Designing a minibinder against a Bacteroidota phosphoesterase

A methionine on an exposed strand edge is the landmark of this site on a Bacteroidota phosphoesterase, offering both a greasy side chain and a backbone that another strand can pair with. The binder is a 63-residue miniprotein. All structures and binding outcomes here are predictions, with no measured affinities behind them.

Target sequence: MKIGIISDTHNFLPDTAERYLKKCDEIWHAGDIGSLDLLNKIKNISFTRAVSGNIDGEIVRSEVNEFEFFKIKNIKILIIHIAGKIKVYNAKTRNLIRKNKPDILVCGHSHILKVANDEKFNLLYINPGAAGKVGFQREKTMIIFNIKKRIEDMQVIKLYK

Starting binder: SPFVVRFRIGPLPISFSPSLLREQGIIEPDDNAESVRARLDEVEARLKAALGDGVSEVSVERR

Predicted starting complex, target first:
Amino acid sequence: MKIGIISDTHNFLPDTAERYLKKCDEIWHAGDIGSLDLLNKIKNISFTRAVSGNIDGEIVRSEVNEFEFFKIKNIKILIIHIAGKIKVYNAKTRNLIRKNKPDILVCGHSHILKVANDEKFNLLYINPGAAGKVGFQREKTMIIFNIKKRIEDMQVIKLYK
Amino acid sequence: SPFVVRFRIGPLPISFSPSLLREQGIIEPDDNAESVRARLDEVEARLKAALGDGVSEVSVERR
């Protein structure tokens, strides 16, 4: 099963991102989608799990939750847009971690690409960076990996600009 | 990917592609499978610096 992780599209999906997402079995969107039209475009590419971010308005928030918790092949995943600082987290995220015991935490908001182990909470922390960020000098990124019996071939895709 | 680096984080078996390894400063931009394998102890040390001491069983797998 191939997973594409994107975040912070802010109503823009690069053609490079779309090409890679077409190869994915699932798309995980960590929030700040930007519009219902973009959300529907992403859903038309492949099965999508999406959460709302701080810039998403009422229309987008009517279609997605603030967080998603689910399992794939016994791997537990939590997606939440604003998680707070790794190993500390904000109160909401910390409560969800304690309740659900995720193996993977996916977040966005900071626009900072990061994959790290959180040994305090025993989870893999993933921020895919921003896919649709406005502004100069910042790389746009996404993450792709395979879920089999394990997490395999985790890669960063640099989106042009 | 032309290769991956396989390892464990505690009980979790995982592999990173060259793009993620470069982004996190674990390998050099011009590294390939052979050069990484030749410096595997250094690569393991960088993985541990980035991800913590729970990193083990580091190897290179050509794709």
């Amino acid at each position: 099963m191939k997973i594409g992780i994107i975040s912070d599209t802010h109503n823009f999906l690069p053609d490079t991102a779309e090409r890679y997402l077409k190869k994915c079995d699932e798309i995980w969107h960590a929030g700040d989608i930007g519009s219902l039209d973009l959300l529907n475009k992403i859903k038309n590419i492949s099965f999508t799990r999406a959460v709302s971010g701080n810039i998403d308005g009422e229309i987008v928030r009517s279609e997605v939750n603030e967080f998603e918790f689910f399992k794939i092949k016994n791997i537990k995943i939590l997606i939440i847009h604003i998680a707070g600082k790794i190993k500390v987290y904000n109160a909401k995220t910390r409560n969800l971690i304690r309740k659900n015991k995720p193996d993977i935490l996916v977040c966005g908001h900071s626009h900072i690409l990061k994959v790290a182990n959180d040994e305090k909470f025993n989870l893999l922390y993933i921020n895919p960076g921003a896919a649709g960020k406005v502004g100069f000098q910042r790389e746009k990124t996404m993450i792709i990996f395979n879920i089999k019996k394990r997490i395999e071939d985790m890669q960063v895709i640099k989106l042009y600009k | 990917s032309p290769f991956v680096v396989r390892f464990r984080i505690g009980p979790l078996p995982i592999s990173f592609s060259p793009s993620l390894l470069r982004e996190q400063g674990i390998i050099e931009p011009d590294d390939n499978a052979e050069s990484v394998r030749a410096r595997l102890d250094e690569v393991e040390a960088r993985l541990k610096a980035a991800l913590g001491d729970g990193v083990s069983e580091v190897s290179v797998e050509r794709r």

Residues numbered up to 63 are the binder's, and higher numbers are the target's. That methionine is Met154. At the start, the binder's second strand runs alongside it, with Ser15 and Ser17 making backbone hydrogen bonds to the stretch from Ile151 to Met154. Phe16 and Leu20 cover Val115 and Met154, the first helix continues toward Leu113 and Lys158, and the second helix touches Ala116. Each variant is made from, and compared with, the best design so far, which I'll call the template.

Take Phe16→Leu with Arg63→Phe. Predicted verdict: a large loss. Phe16 normally lies against Val115 and Met154, while Arg63, at the binder's tail, only grazes Glu152 and Asp153. The variant has no reliable docked arrangement. Leucine may fill the hydrophobic patch less well, but a positive charge near two acids also disappears, so neither mutation can be blamed alone.

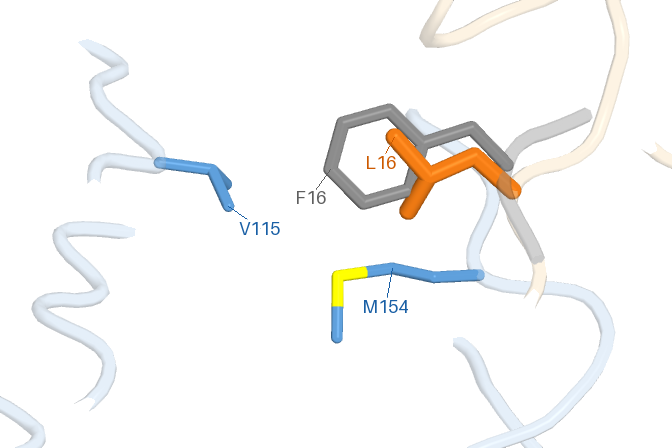
Phe16→Leu beside Val115 and Met154, with the old side chain in gray, the new one in orange and target residues in blue. Throughout, dashed lines are the polar contacts of just the one model drawn; some don't hold up in repeat predictions, and the text doesn't count them.

In terms of predicted binding, Phe16→Ala with Leu20→Ile is a step backward from the template. Both original side chains cover Val115 and Met154. Alanine removes the ring and isoleucine moves the branch closer to the helix backbone, which plausibly leaves the patch poorly covered, though the placement is too uncertain to confirm it.

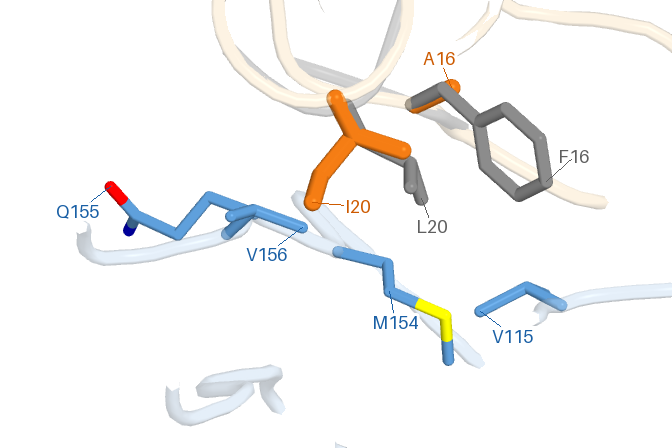
Leu20→Ile and Phe16→Ala, laid onto the template's pose, with target Val115, Met154, Gln155 and Val156.

The binder with Ile14→Leu is predicted to roughly match the template. This second-strand position keeps its contact with Ile151 and adds a backbone hydrogen bond to Arg150. A hydrophobe of the same size seems to do the same job here. The template keeps isoleucine.

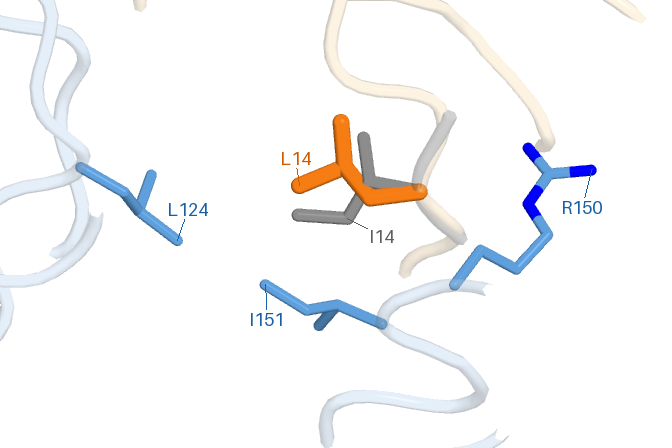
Ile14→Leu with target Leu124, Arg150 and Ile151.

The mutation Ile9→His brings a decline in predicted binding. Isoleucine, on the first strand, rests against Asn117. Histidine keeps that contact, hydrogen bonds to Asn117 and the Leu123 backbone, and touches Leu123, while Asp53 gains a backbone bond to Glu119. These contacts don't explain the decline, although taking a polar ring out of water may cost more than its bonds repay.

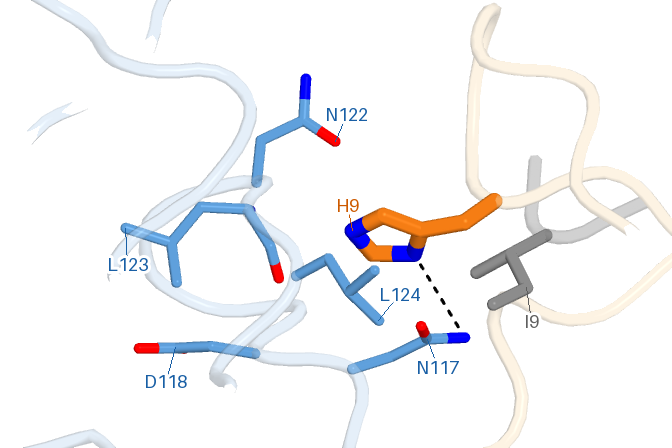
Ile9→His with target Asn117, Asp118, Asn122, Leu123 and Leu124.

Now Val4→Arg. Predicted verdict: about neutral. Valine on the first strand touches Asp153, and arginine adds a salt bridge to it. Leu20 also reaches Gln155 and Leu51 forms a backbone bond with Asn117, but Ser1 loses its hydrogen bond to Asp153. The aspartate may simply be trading partners, and the mutation isn't kept.

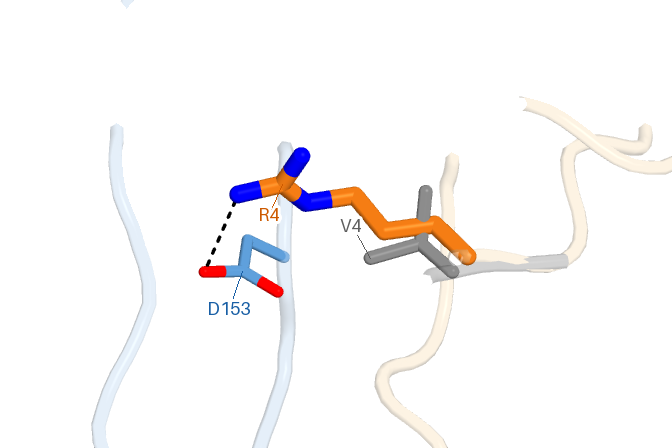
Val4→Arg with target Asp153.

For predicted binding, Ala50→Gln is neither a real gain nor a real loss. Neither side chain at this second-helix position makes steady contact with the target, which probably explains the indifference. A backbone bond from Asp53 to Glu119 appears without evident benefit, and alanine stays.

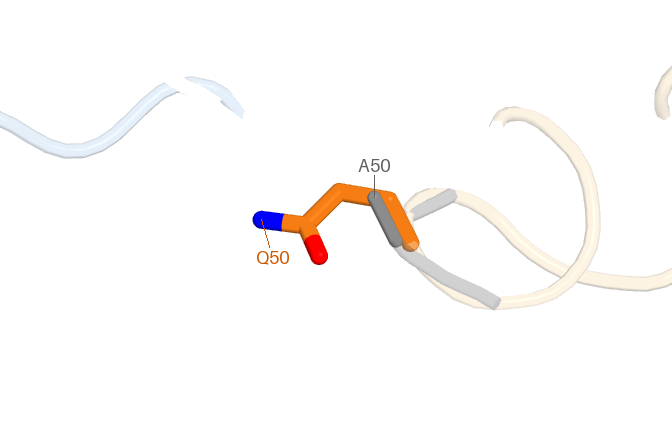
Ala50→Gln, with no target residue close enough to be drawn.

The binder with Glu23→Tyr is predicted to outbind the template by a wide margin. On the first helix, glutamate touches Leu113 and forms a salt bridge with Lys158, but also sits near the like-charged Glu139. Tyrosine lies against Leu113, Thr141, Val156 and Lys158. Removing the repulsion and covering this surface with a broad ring apparently outweighs the lost salt bridge. Elsewhere, Leu12 reaches Leu124, Leu20 reaches Gln155, and Leu51 trades its Ala116 contact for a backbone bond with Asn117. This becomes the template.

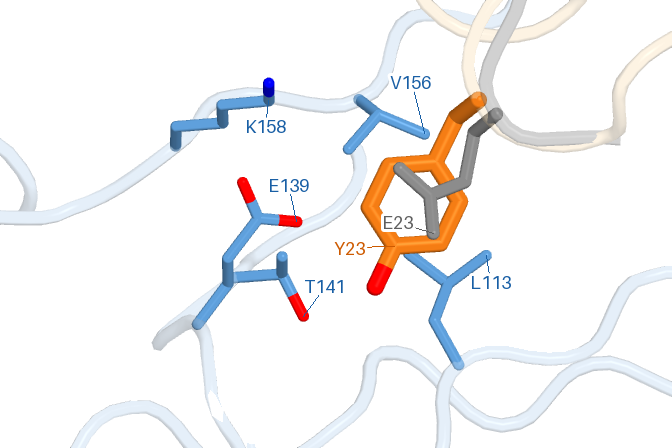
Glu23→Tyr with target Leu113, Glu139, Thr141, Val156 and Lys158.

With Tyr23→Met, predicted binding declines sharply. Methionine keeps Leu113 and Val156 but misses Thr141 and Lys158. Leu51 regains Ala116, while Leu12 slips off Leu124 and Leu20 off Gln155 and Val156. Since methionine is also uncharged, tyrosine's advantage probably owes much to its shape and reach, beyond relieving the repulsion.

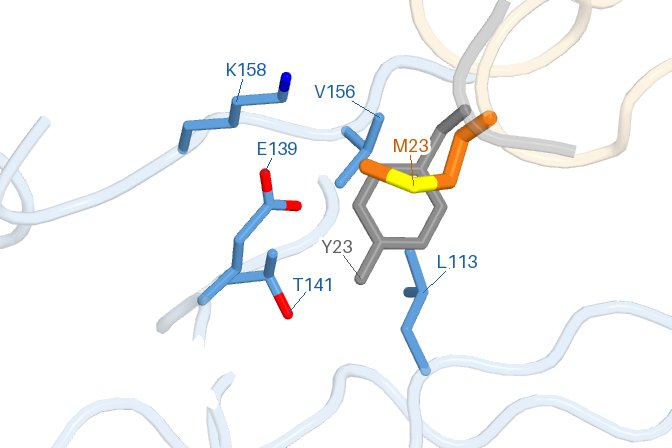
Tyr23→Met with target Leu113, Glu139, Thr141, Val156 and Lys158.

Take Arg6→Leu with Leu20→Tyr. Predicted verdict: a large loss. Arg6, on the first strand, touches the like-charged Arg150, and Leu20 nestles among Val115, Met154, Gln155 and Val156. The variant can't be placed with confidence. Removing a repulsion sounds helpful and tyrosine could well be too bulky for its slot, but the two effects can't be separated.

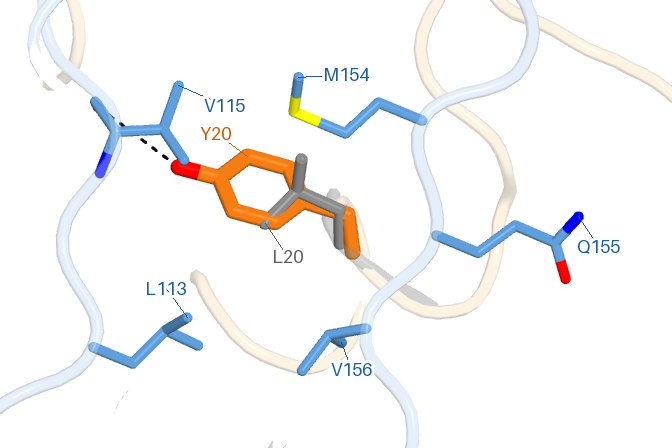
Leu20→Tyr with target Leu113, Val115, Met154, Gln155 and Val156.

In terms of predicted binding, Leu20→Phe is a long step backward. The ring touches the same target residues as leucine, and Leu51 picks up Val115, but neighboring Phe16 loses its own contact with Val115. My reading is that the larger side chain crowds a patch that positions 16 and 20 have to share.

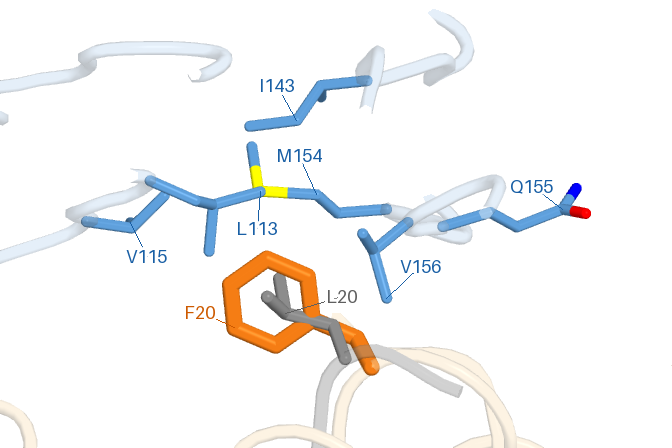
Leu20→Phe with target Leu113, Val115, Ile143, Met154, Gln155 and Val156.

The binder with Leu12→Tyr is predicted to underperform the template. Leucine, on the second strand, sits against Leu124 and Ile151. Tyrosine leaves both to touch and hydrogen bond with Asp103. Pro13 loses its backbone bond to Ile151, and Arg63 switches its salt bridge from Asp153 to Glu152. The new polar contact looks like poor payment for lost hydrophobic contact and strand pairing.

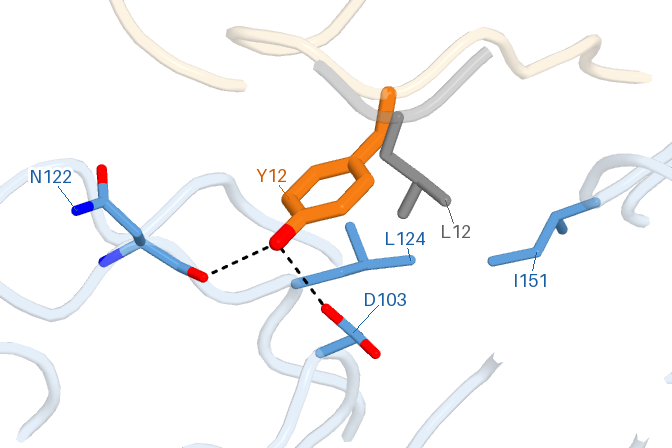
Leu12→Tyr with target Asp103, Asn122, Leu124 and Ile151.

Making Ile14→Asp together with Ser19→Met gives a steep decline in predicted binding. In the template, Ile14 leans on Ile151, and Ser19 on the first helix hydrogen bonds to the Val156 backbone. No trustworthy complex emerges for the variant. Aspartate would put a charge against a hydrophobe and methionine lacks serine's hydroxyl, so either or both could be responsible.

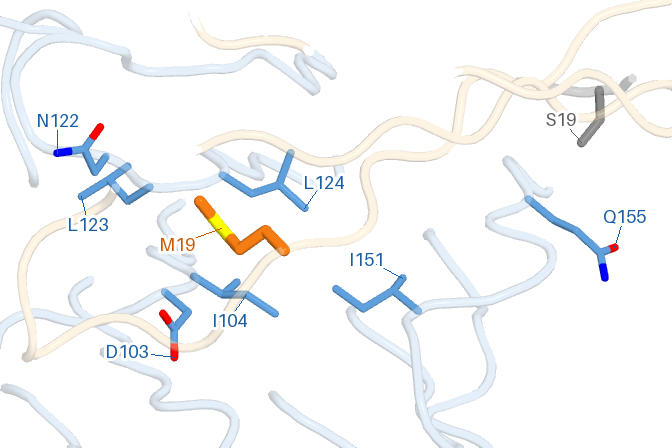
Ser19→Met, from the variant laid onto the template's pose, with target residues including Leu124, Ile151 and Gln155.

Now Ser15→Phe. Predicted verdict: a large loss. Ser15 is central to the strand pairing, with backbone bonds to Ile151, Asp153 and Met154 and a side-chain bond to the Asp153 backbone. The variant's docking is uncertain. Phenylalanine can't supply that side-chain bond, and its bulk probably holds the strands apart.

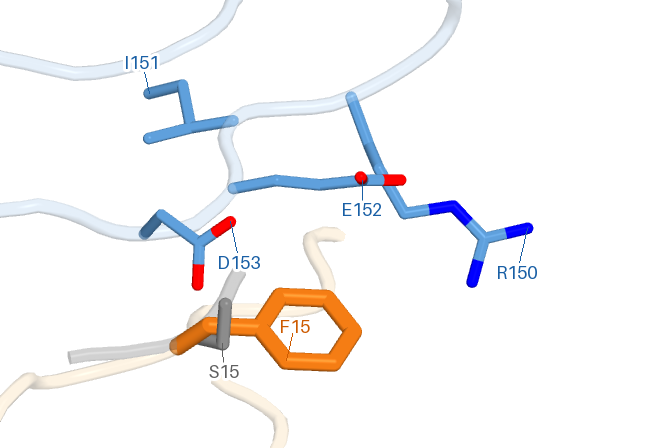
Ser15→Phe with target Arg150, Ile151, Glu152 and Asp153.

For predicted binding, Leu51→Ile is an improvement over the template. This second-helix residue keeps its backbone bond with Asn117 and adds contact with Ala116, perhaps because isoleucine's branch sits nearer the backbone, within reach of that small side chain. Meanwhile Ile14 takes over the Leu124 contact from Leu12, and Leu20 leaves Gln155. The template now carries Tyr23 and Ile51.

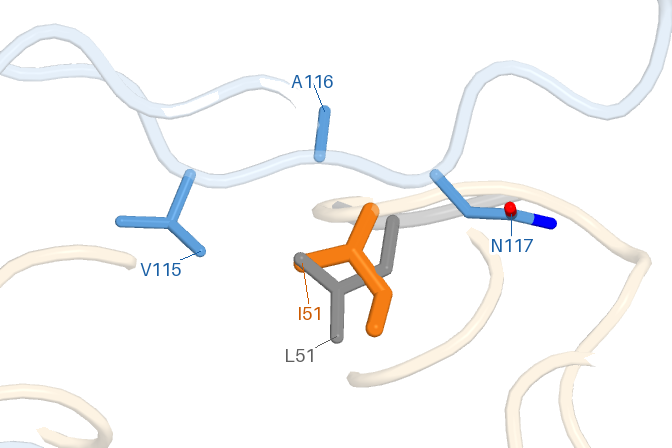
Leu51→Ile with target Val115, Ala116 and Asn117.

The binder with Leu20→Lys is predicted to fall far short of the template. Leucine here touches Val115, Met154 and Val156, all nonpolar, and the lysine variant finds no dependable position on the target. Burying a charge among those residues would be costly. Together with the phenylalanine result, this suggests position 20 is sensitive to both polarity and size.

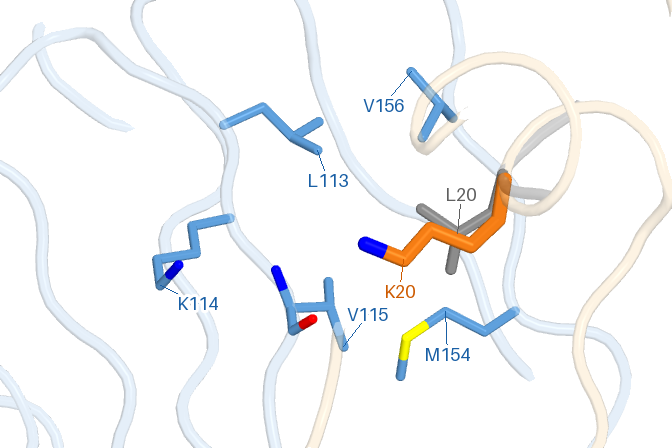
Leu20→Lys, laid onto the template's pose, with target Leu113, Lys114, Val115, Met154 and Val156.

With Ile14→Thr, predicted binding drops steeply. Ile14 spans Leu124 and Ile151 in this template, while the variant's placement is unreliable. Threonine keeps the branching that suits a strand but is smaller and polar. Since leucine was tolerated earlier, hydrophobic bulk seems to matter more here than branching.

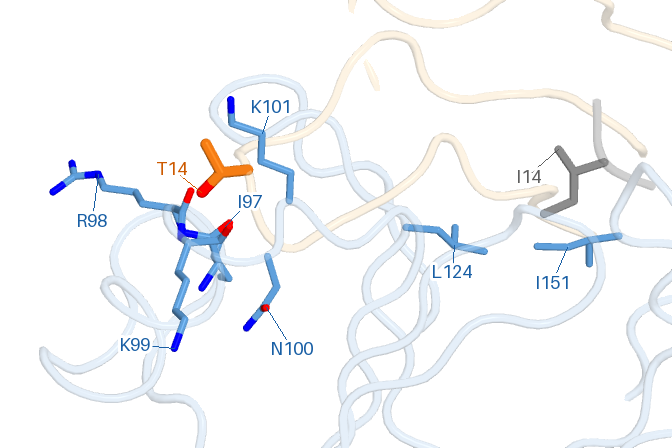
Ile14→Thr, laid onto the template's pose, with target residues including Lys101, Leu124 and Ile151.

Take Ile9→Val with Tyr23→Leu. Predicted verdict: a large loss. Valine touches Asn117 just as isoleucine does. Leucine holds Leu113 and Val156 but gives up Thr141, Lys158 and the hydrogen bond that tyrosine makes to Glu139 in this template. Gln24 also loses its bond to the Val115 backbone. The resemblance to the methionine variant points to position 23, though this pair doesn't isolate it.

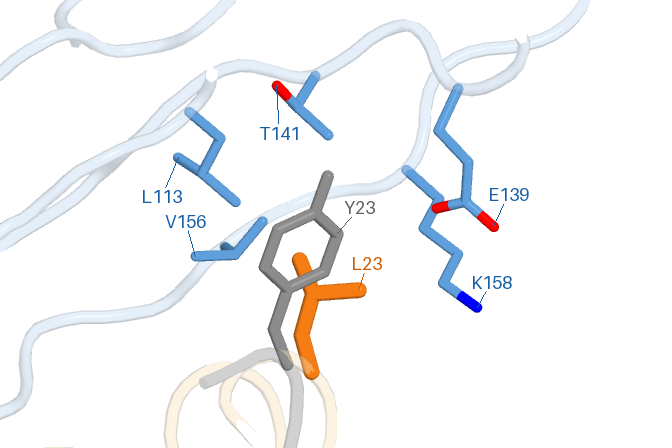
Tyr23→Leu with target Leu113, Glu139, Thr141, Val156 and Lys158.

In terms of predicted binding, Ile9→Val with Gln24→Leu is a step up from the template. Val9 again keeps Asn117. Gln24, on the first helix, touches Val115 and bonds to its backbone, whereas leucine only brushes Leu113. Elsewhere, Ile51 reaches Val115, Leu20 shifts from Val115 to Gln155, and Leu12 takes Leu124 back from Ile14. The mutated residues' own contacts don't explain the gain, and neither can claim it alone. Both go into the template.

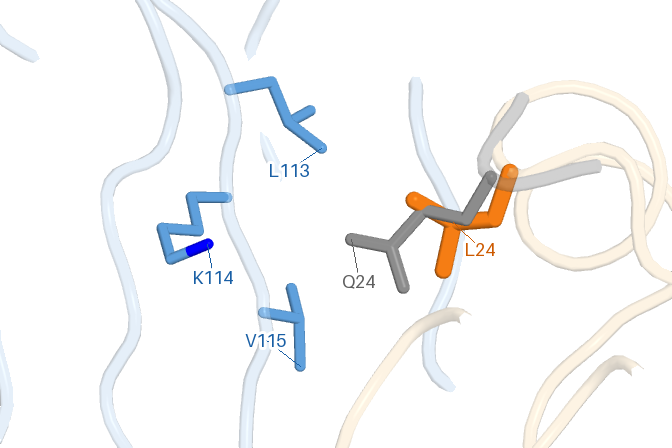
Gln24→Leu with target Leu113, Lys114 and Val115.

The binder with Ile14→Leu and Ala50→Leu is predicted to underperform the template badly. Leu14 keeps Ile151 and adds Leu124, while Leu50 skims Val115 and Ala116, where alanine only skimmed Val115. Nothing in those contacts accounts for the drop. Ile14→Leu was neutral by itself, which casts suspicion on Leu50, but that was on an earlier template, where glutamine at position 50 was tolerated too.

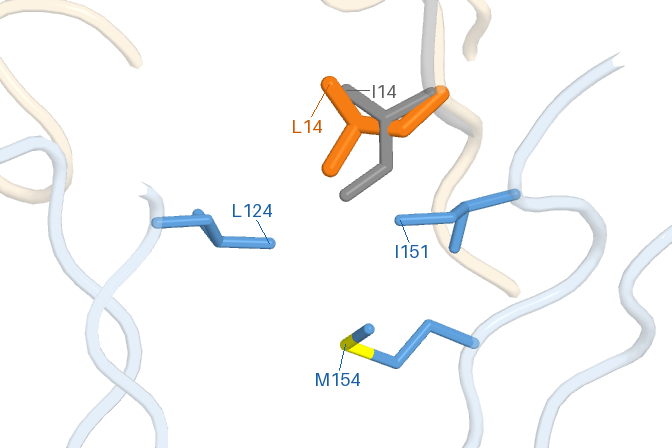
Ile14→Leu with target Leu124, Ile151 and Met154.

The best design overall therefore carries Ile9→Val, Glu23→Tyr, Gln24→Leu and Leu51→Ile. It is predicted to bind far better than the starting binder, with a confidently modelled interface.

Final binder: SPFVVRFRVGPLPISFSPSLLRYLGIIEPDDNAESVRARLDEVEARLKAAIGDGVSEVSVERR

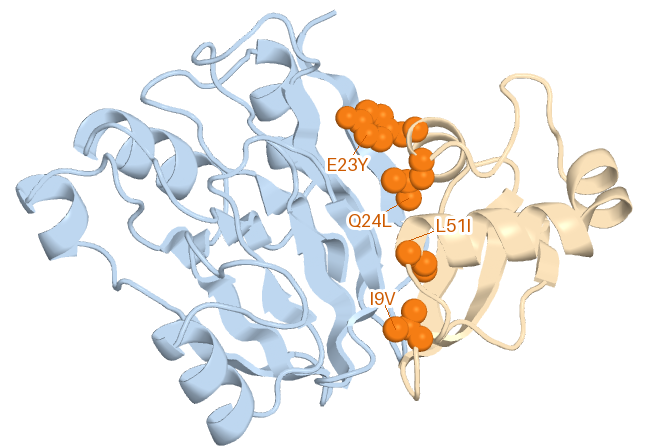
The whole final complex, with the target in pale blue, the binder in pale orange and the side chains that differ from the start as orange spheres.

So what does this target want? The predictions favor a binder strand paired with the edge from Ile151 to Met154, held through Pro13, Ser15 and Ser17, with small serine at position 15. They favor aliphatic side chains at 12 and 14 against Leu124 and Ile151, and leucine at 20 against Met154 and Val156. Phenylalanine at 16, covering Val115 and Met154, looks worth keeping, although it was only ever changed alongside another mutation.

The clearest predicted gain is tyrosine at 23, spanning Leu113, Thr141, Val156 and Lys158. Isoleucine at 51 suits the Val115 to Asn117 stretch, and valine at 9 with leucine at 24 is favored as a pair. The predictions argue against bulk at 15, a ring or a charge at 20, a small polar residue at 14, and an acidic or non-aromatic side chain at 23. They also give no reason to chase extra hydrogen bonds or salt bridges at 4, 9 or 12, especially at the expense of hydrophobic fit.